# Side-chain replacements in a minibinder against Imm1

The surface that the binder covered on Imm1, an immunity protein from Actinomycetes, spanned helix, strand and neighboring loops, and mixed charged side chains with aliphatic and aromatic ones.

Target sequence: MTYVLIDYMASQEPLLDAADAAVLFDDTVTAILRHGGSGQSLWVGPAGAADDPSRYGLNLAKMDLRIDIDVDLDRAALTWQPDGSVAIELEPGPSLTVIESVDAAALVVTGTRARVSAATARAAFLEYAATGKRPTCVEWAPAES

Starting minibinder, 63 residues: MYERVEVEMDDGRIFTVWADVEVRRRPGLPPSPAIPIKAEGMTEIEIREALHHLREYYWRLIN

A model of the two together, with the target as the first chain:
Amino acid sequence: MTYVLIDYMASQEPLLDAADAAVLFDDTVTAILRHGGSGQSLWVGPAGAADDPSRYGLNLAKMDLRIDIDVDLDRAALTWQPDGSVAIELEPGPSLTVIESVDAAALVVTGTRARVSAATARAAFLEYAATGKRPTCVEWAPAES
Amino acid sequence: MYERVEVEMDDGRIFTVWADVEVRRRPGLPPSPAIPIKAEGMTEIEIREALHHLREYYWRLIN
Repeated sequence: MTYVLIDYMASQEPLLDAADAAVLFDDTVTAILRHGGSGQSLWVGPAGAADDPSRYGLNLAKMDLRIDIDVDLDRAALTWQPDGSVAIELEPGPSLTVIESVDAAALVVTGTRARVSAATARAAFLEYAATGKRPTCVEWAPAES
Repeated sequence: MYERVEVEMDDGRIFTVWADVEVRRRPGLPPSPAIPIKAEGMTEIEIREALHHLREYYWRLIN
């Protein structure tokens, strides 16, 4: 199974192996600084899962792991999209301001959802890239209803 | 550096966007363009179409 990382530019980058995925993640999370910000959303899932009947559209809700990350705050929100669960590591803290796409106004991700460090988000990403399953390196809370 | 770039859309319209073209290099993959853009007065689909055309254009230049 081939997995991809989708960033705010809608680029779909294949995840080749653990070392390559780590470099890609690190490069991707820092690239936002050139766009005038520090926070972005990323989606990770099977190649083709986000494909949309619209020629240029993407259905990002079909991706498995959503990562909202701010490198300056050292904080992220991890969402397991199939069931809406949220990763928990840190106490509630600052909200994040993230860019979901190059054309979008910034989105606020609340401090009650941004519950992991950047390092934990990276570890979860690498575990997903290796297993295709919800990462076990962090605890998960059920979706709020 | 963001610079103004003209993009010809599928229907022949010309849109202008600000683009900062960079090359992403990953071992085992061909070099690929990474193109942050800023756009005004375009819909989400139009922006994604413009990005597609820019990626294709710069792909050919670098490969």

All structures were generated by modelling, and the effects on binding were predicted from them rather than measured. Each mutant was made from the best design so far, called the template. Residues belong to the binder unless marked as the target's.

## I47E

The predicted effect of I47E on binding was unfavorable. In the helix, I47 had rested against target V102 and D103. The mutant could not be placed reliably, but glutamate would plausibly suit neither the nonpolar valine nor the like-charged aspartate.

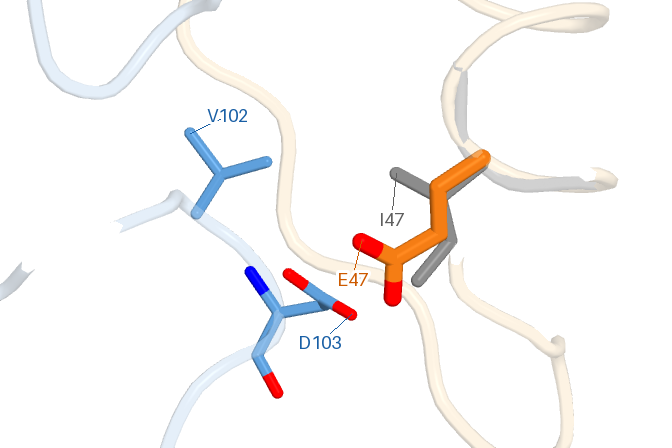
I47E overlaid on the template's pose, with the old side chain gray, the new one orange, and target V102 and D103 blue. Only one of the repeated predictions is pictured each time, with dashes for its possible hydrogen bonds; the text goes by what most predictions agree on, which may be fewer bonds.

## R24V and R55M

With R24V and R55M, predicted recognition of the target was poorer than in the template. R24, in the second strand, had formed a salt bridge with target E13 and touched target L24. Helix residue R55 had hydrogen-bonded to the backbone of target M9. The new pose was uncertain, though neither nonpolar side chain could supply those polar bonds.

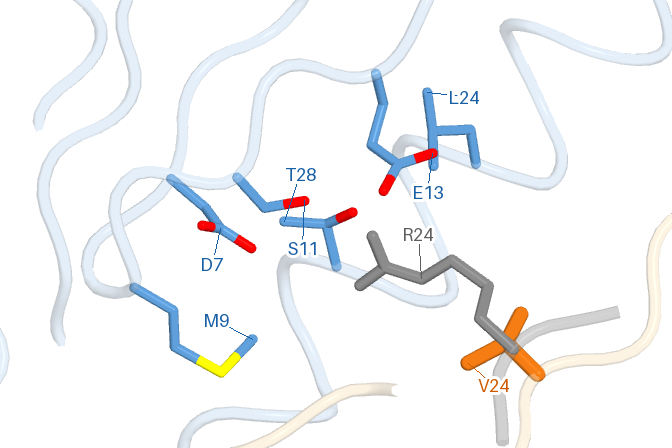
R24V overlaid on the template's pose, near target E13 and L24.

## L29A and R48K

The L29A, R48K mutant was a weaker predicted binder than the template. Loop residue L29 had lain against target L16, and helix residue R48 against target Y56 and L58. Shorter side chains may have covered these less well, but no dependable pose showed this.

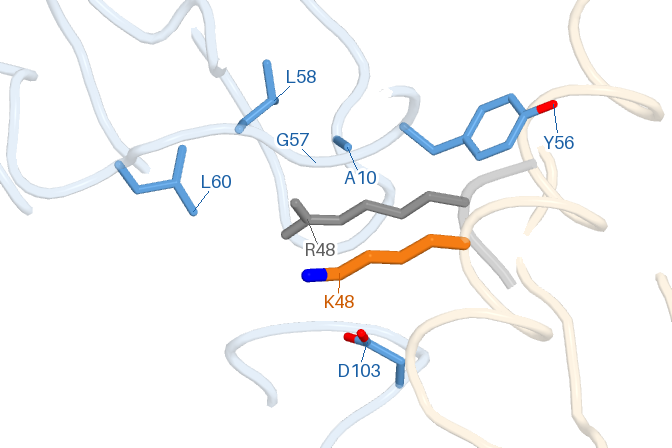
R48K near target Y56 and L58.

## R24M and R26N

In the modelled complex, the R24M, R26N mutant bound far less favorably than the template. From its loop, R26 had formed salt bridges with target E13 and D20 and a hydrogen bond to the backbone of target P14. The new contacts were unresolved, but removing both positive charges probably left this acidic patch unpartnered.

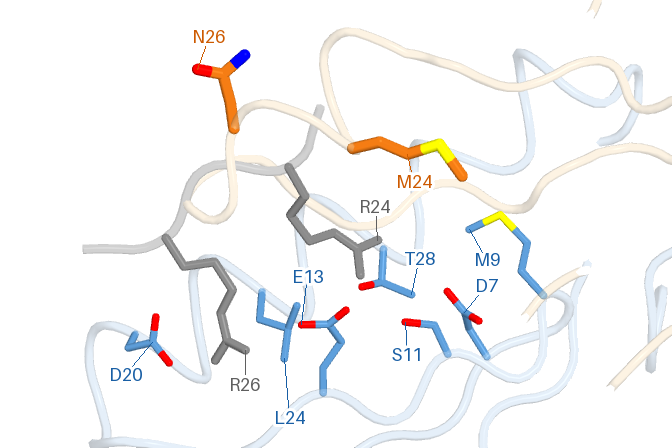
R24M and R26N overlaid on the template's pose, near target E13, D20 and L24.

## E49H

As a result of E49H, predicted affinity was lost. E49, in the helix, had leaned on target Y56. Histidine can also lie against an aromatic ring, and without a trustworthy pose the contacts did not explain the loss.

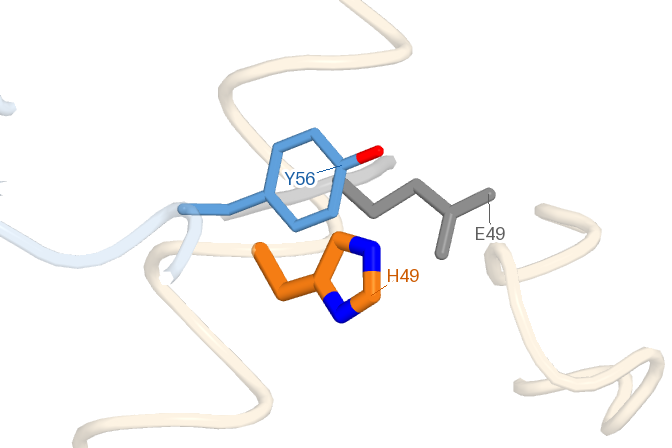
E49H beside target Y56.

## R24Y

The binder bearing R24Y was predicted to engage the target less tightly than the template. Its placement was uncertain, but this lone replacement suggested that an aromatic ring could not substitute for the salt bridge to target E13.

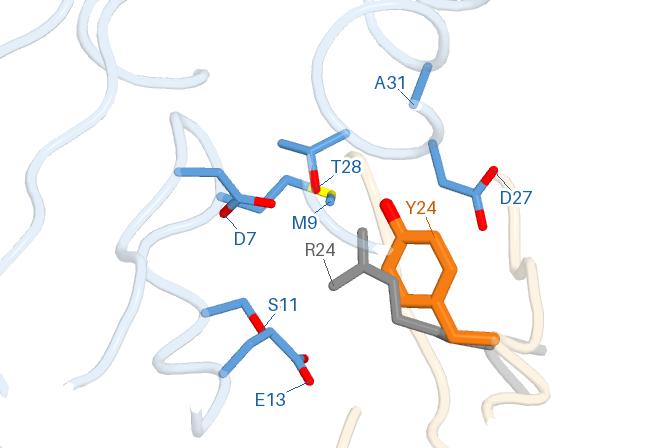
R24Y overlaid on the template's pose, near target E13, D27 and T28.

## R26W

The computed effect of R26W was strongly unfavorable. No reliable pose emerged. Tryptophan offers ample surface but no charge, so it probably could not replace the arginine's pairing with target E13 and D20.

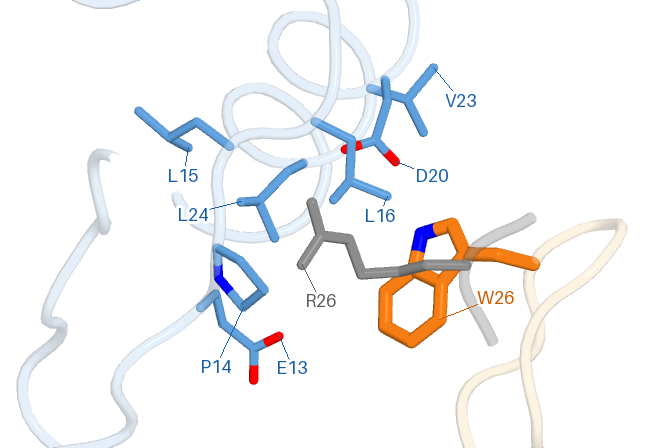
R26W overlaid on the template's pose, near target E13, P14 and D20.

## A34V

In the A34V mutant, predicted recognition improved over the template. A34, in the third strand, had made no steady contact, whereas valine just grazed target M9. Extra nonpolar surface or valine's preference for strands may have helped, since so light a touch explained little. A34V was carried forward.

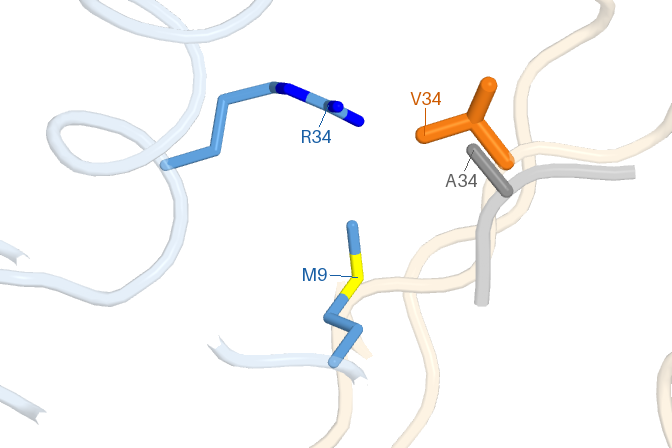
A34V near target M9 and R34.

## E22M

E22M gave a weaker predicted binder than the new template. In the second strand, E22 had formed a salt bridge with target R34. Methionine found no lasting partner, and I47 also lost contact with target D103. The missing charge pair was the likeliest cause.

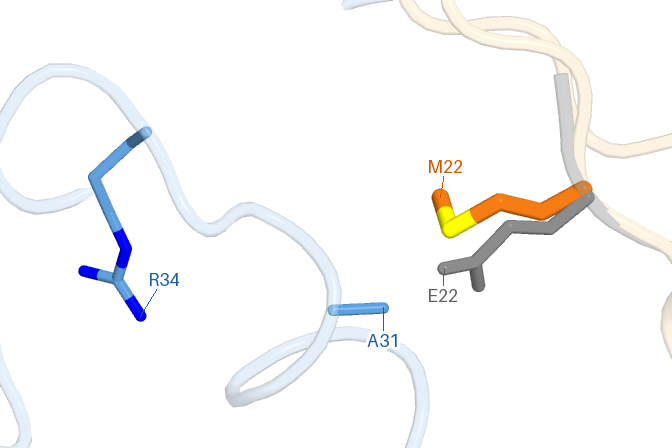
E22M near target A31 and R34.

## Y2H and E22Q

The Y2H, E22Q mutant bound less favorably than the template in the model. Loop residue Y2 had only brushed target H35, and histidine made fuller contact. Q22 hydrogen-bonded to target R34 in place of the salt bridge. This again suggested that the charge mattered, although Y2H may have contributed.

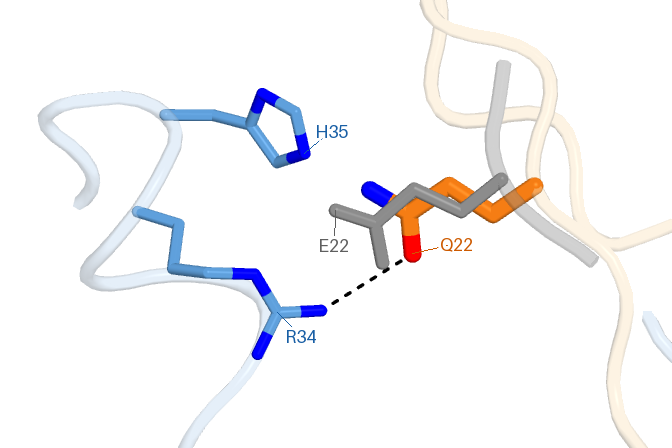
E22Q near target R34 and H35.

## S32Y and R48L

With S32Y and R48L, predicted affinity was gained. S32, in the third strand, had lacked a steady partner, while tyrosine lay against target E13 and hydrogen-bonded to it. L48 gave up the arginine's contacts with target A10 and L58, including a backbone hydrogen bond, but kept target Y56 and reached target V102.

Either the added bond or leucine's nonpolar fit could have outweighed the losses, which included the packing of R24 against target L24 and of I45 against target Y56. Both replacements joined the template.

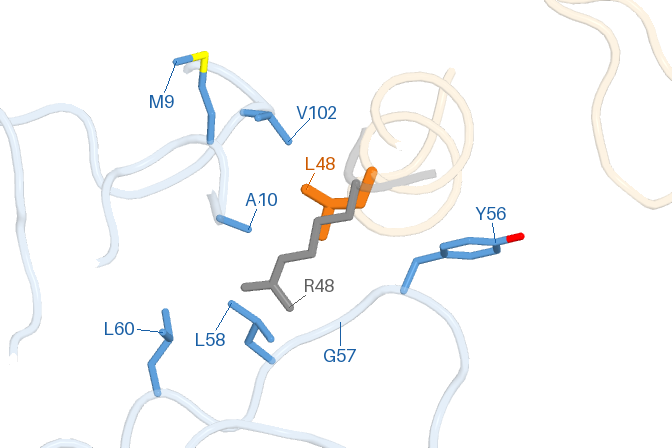
R48L among target A10, Y56, L58 and V102.

## L29N and I45Y

The binder bearing L29N and I45Y was predicted to engage far less tightly than the template. L29 had covered target P14 and L16, whereas asparagine scarcely reached the latter. In the helix, I45 had skimmed target Y56 and G57, and tyrosine settled against both and target S54. R26 and L48 also gained contacts. Losing the loop's nonpolar packing may have cost more than these additions returned, though neither replacement was tested alone.

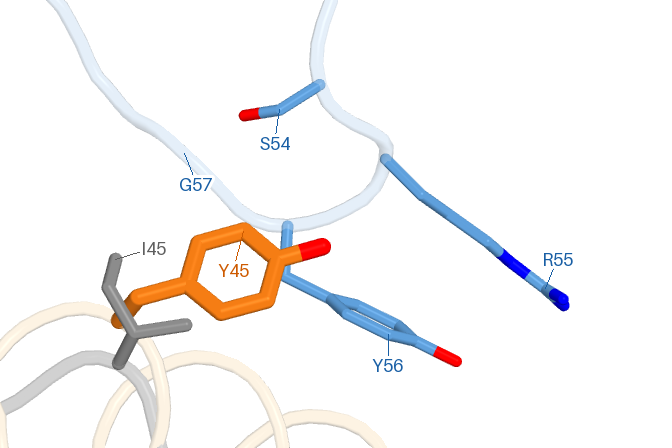
I45Y near target S54, Y56 and G57.

## P36T

P36T had a strongly unfavorable predicted effect. P36, in the third strand, had sat against target H35. The mutant's position was unclear, but a small polar side chain may have served this spot less well than a ring.

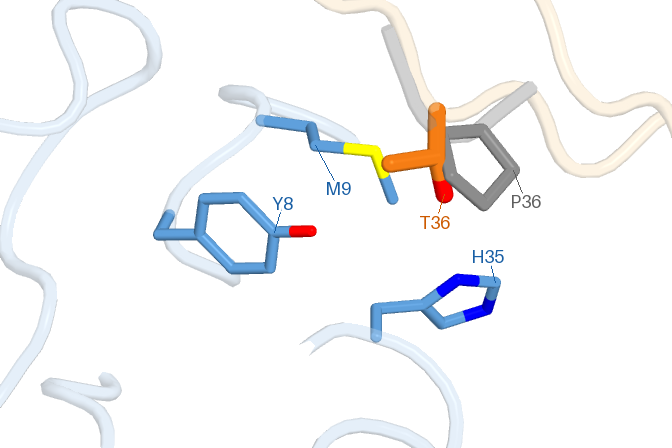
P36T overlaid on the template's pose, near target Y8, M9 and H35.

## E22L and Y32F

With E22L and Y32F, computed recognition was far poorer than in the template. Here E22 had only lightly touched target R34 and H35, while Y32 had hydrogen-bonded to target E13. No pose was convincing, and the missing charge, the missing hydroxyl or both could have been responsible.

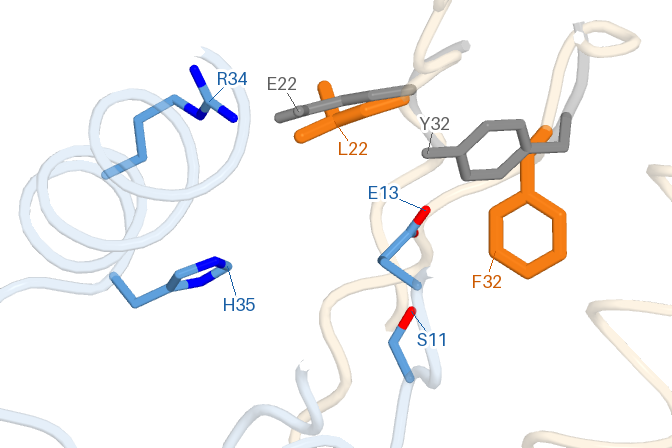
E22L and Y32F with target E13, R34 and H35.

## R26Y and Y32H

The R26Y, Y32H mutant was a far weaker predicted binder than the template. Both original residues had bonded to target E13, and R26 also to target D20. The new arrangement was undetermined, but the result matched the other large losses seen on removing R26.

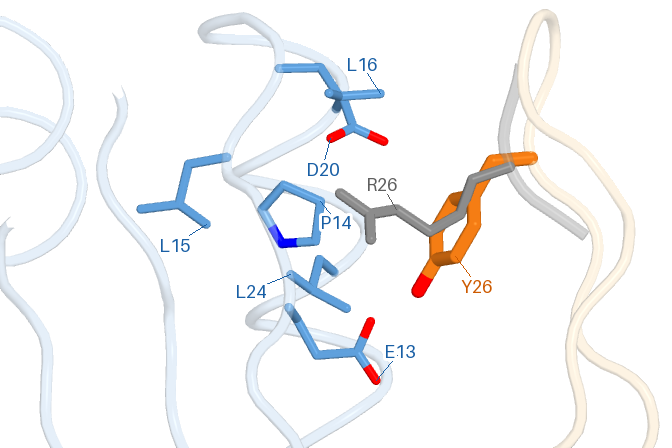
R26Y overlaid on the template's pose, near target E13, P14 and D20.

## R24N and E49F

In the modelled complex, the R24N, E49F mutant bound far less favorably than the template. R24 had paired with target E13, and E49 had touched target Y56. Short, neutral asparagine could not keep the salt bridge, but with no secure pose, phenylalanine's share of the loss remained unknown.

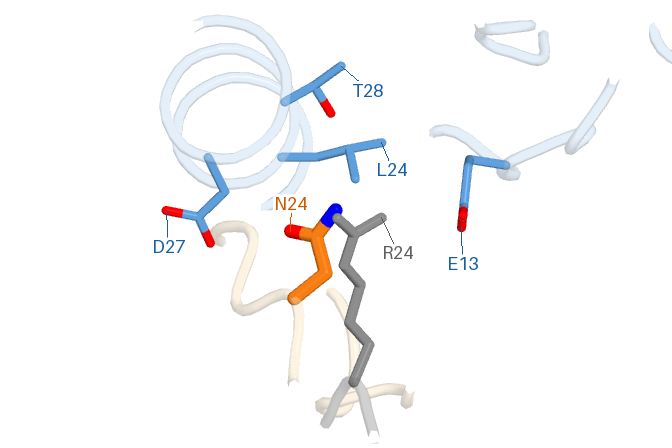
R24N overlaid on the template's pose, near target E13 and L24.

## V5F and P36Y

V5F and P36Y brought a large gain in predicted affinity. Position 5, in the first strand, had no steady target contact before or after. Where proline had met only target H35, Y36 also lay against target Y8 and M9. Elsewhere, binder D20 gained contact with target H35, and I37 with target M9. The broader ring probably filled this site better, although an indirect effect of F5 could not be excluded. Both replacements were kept.

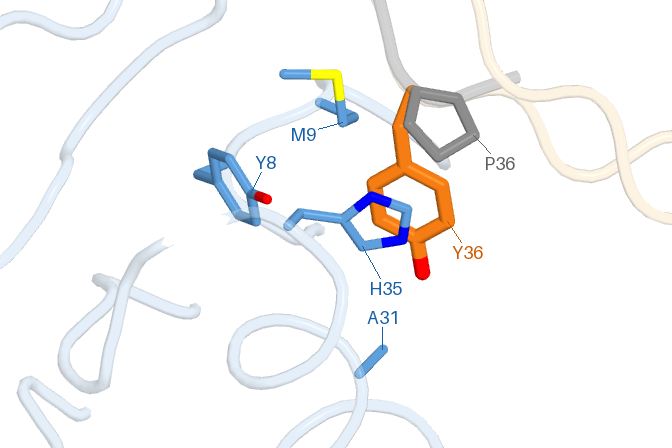
P36Y among target Y8, M9 and H35.

## The design with V5F, S32Y, A34V, P36Y and R48L

This last mutant was the best overall, with a confidently modelled interface and far better predicted binding than the start.

Final sequence: MYERFEVEMDDGRIFTVWADVEVRRRPGLPPYPVIYIKAEGMTEIEILEALHHLREYYWRLIN

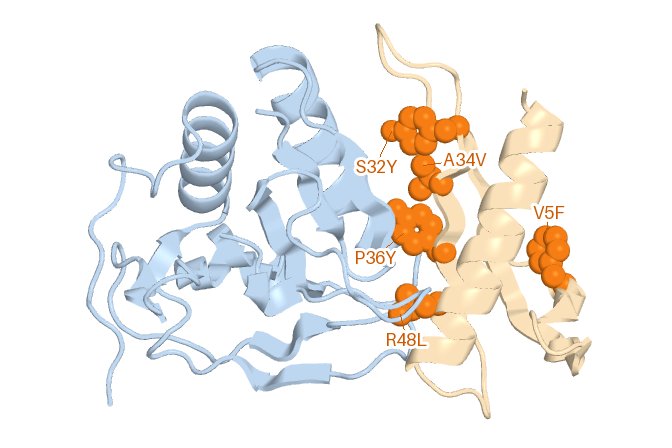
The final complex, with the target pale blue, the binder pale orange and the replaced side chains as orange spheres.

## What this target wants from a binder

The predictions favored arginines at binder positions 24 and 26, facing the acidic patch of target E13 and D20, and glutamate at 22, opposite target R34. Every mutant lacking R26 fared far worse.

Around these charges, they favored aliphatic side chains: L29 against target L16, V34 near target M9, and I47 and L48 by target V102. Tyrosine was preferred at 32, bonding to target E13, and at 36, spanning target Y8, M9 and H35. The evidence for L29, L48 and both tyrosines came from paired replacements, so their individual worth remained an inference.

The predictions argued against neutralizing the salt bridges, and against glutamate at 47, threonine at 36 or histidine at 49. They favored adding contact where the binder had little, provided its charge pairs and the nonpolar contact at 29 stayed intact.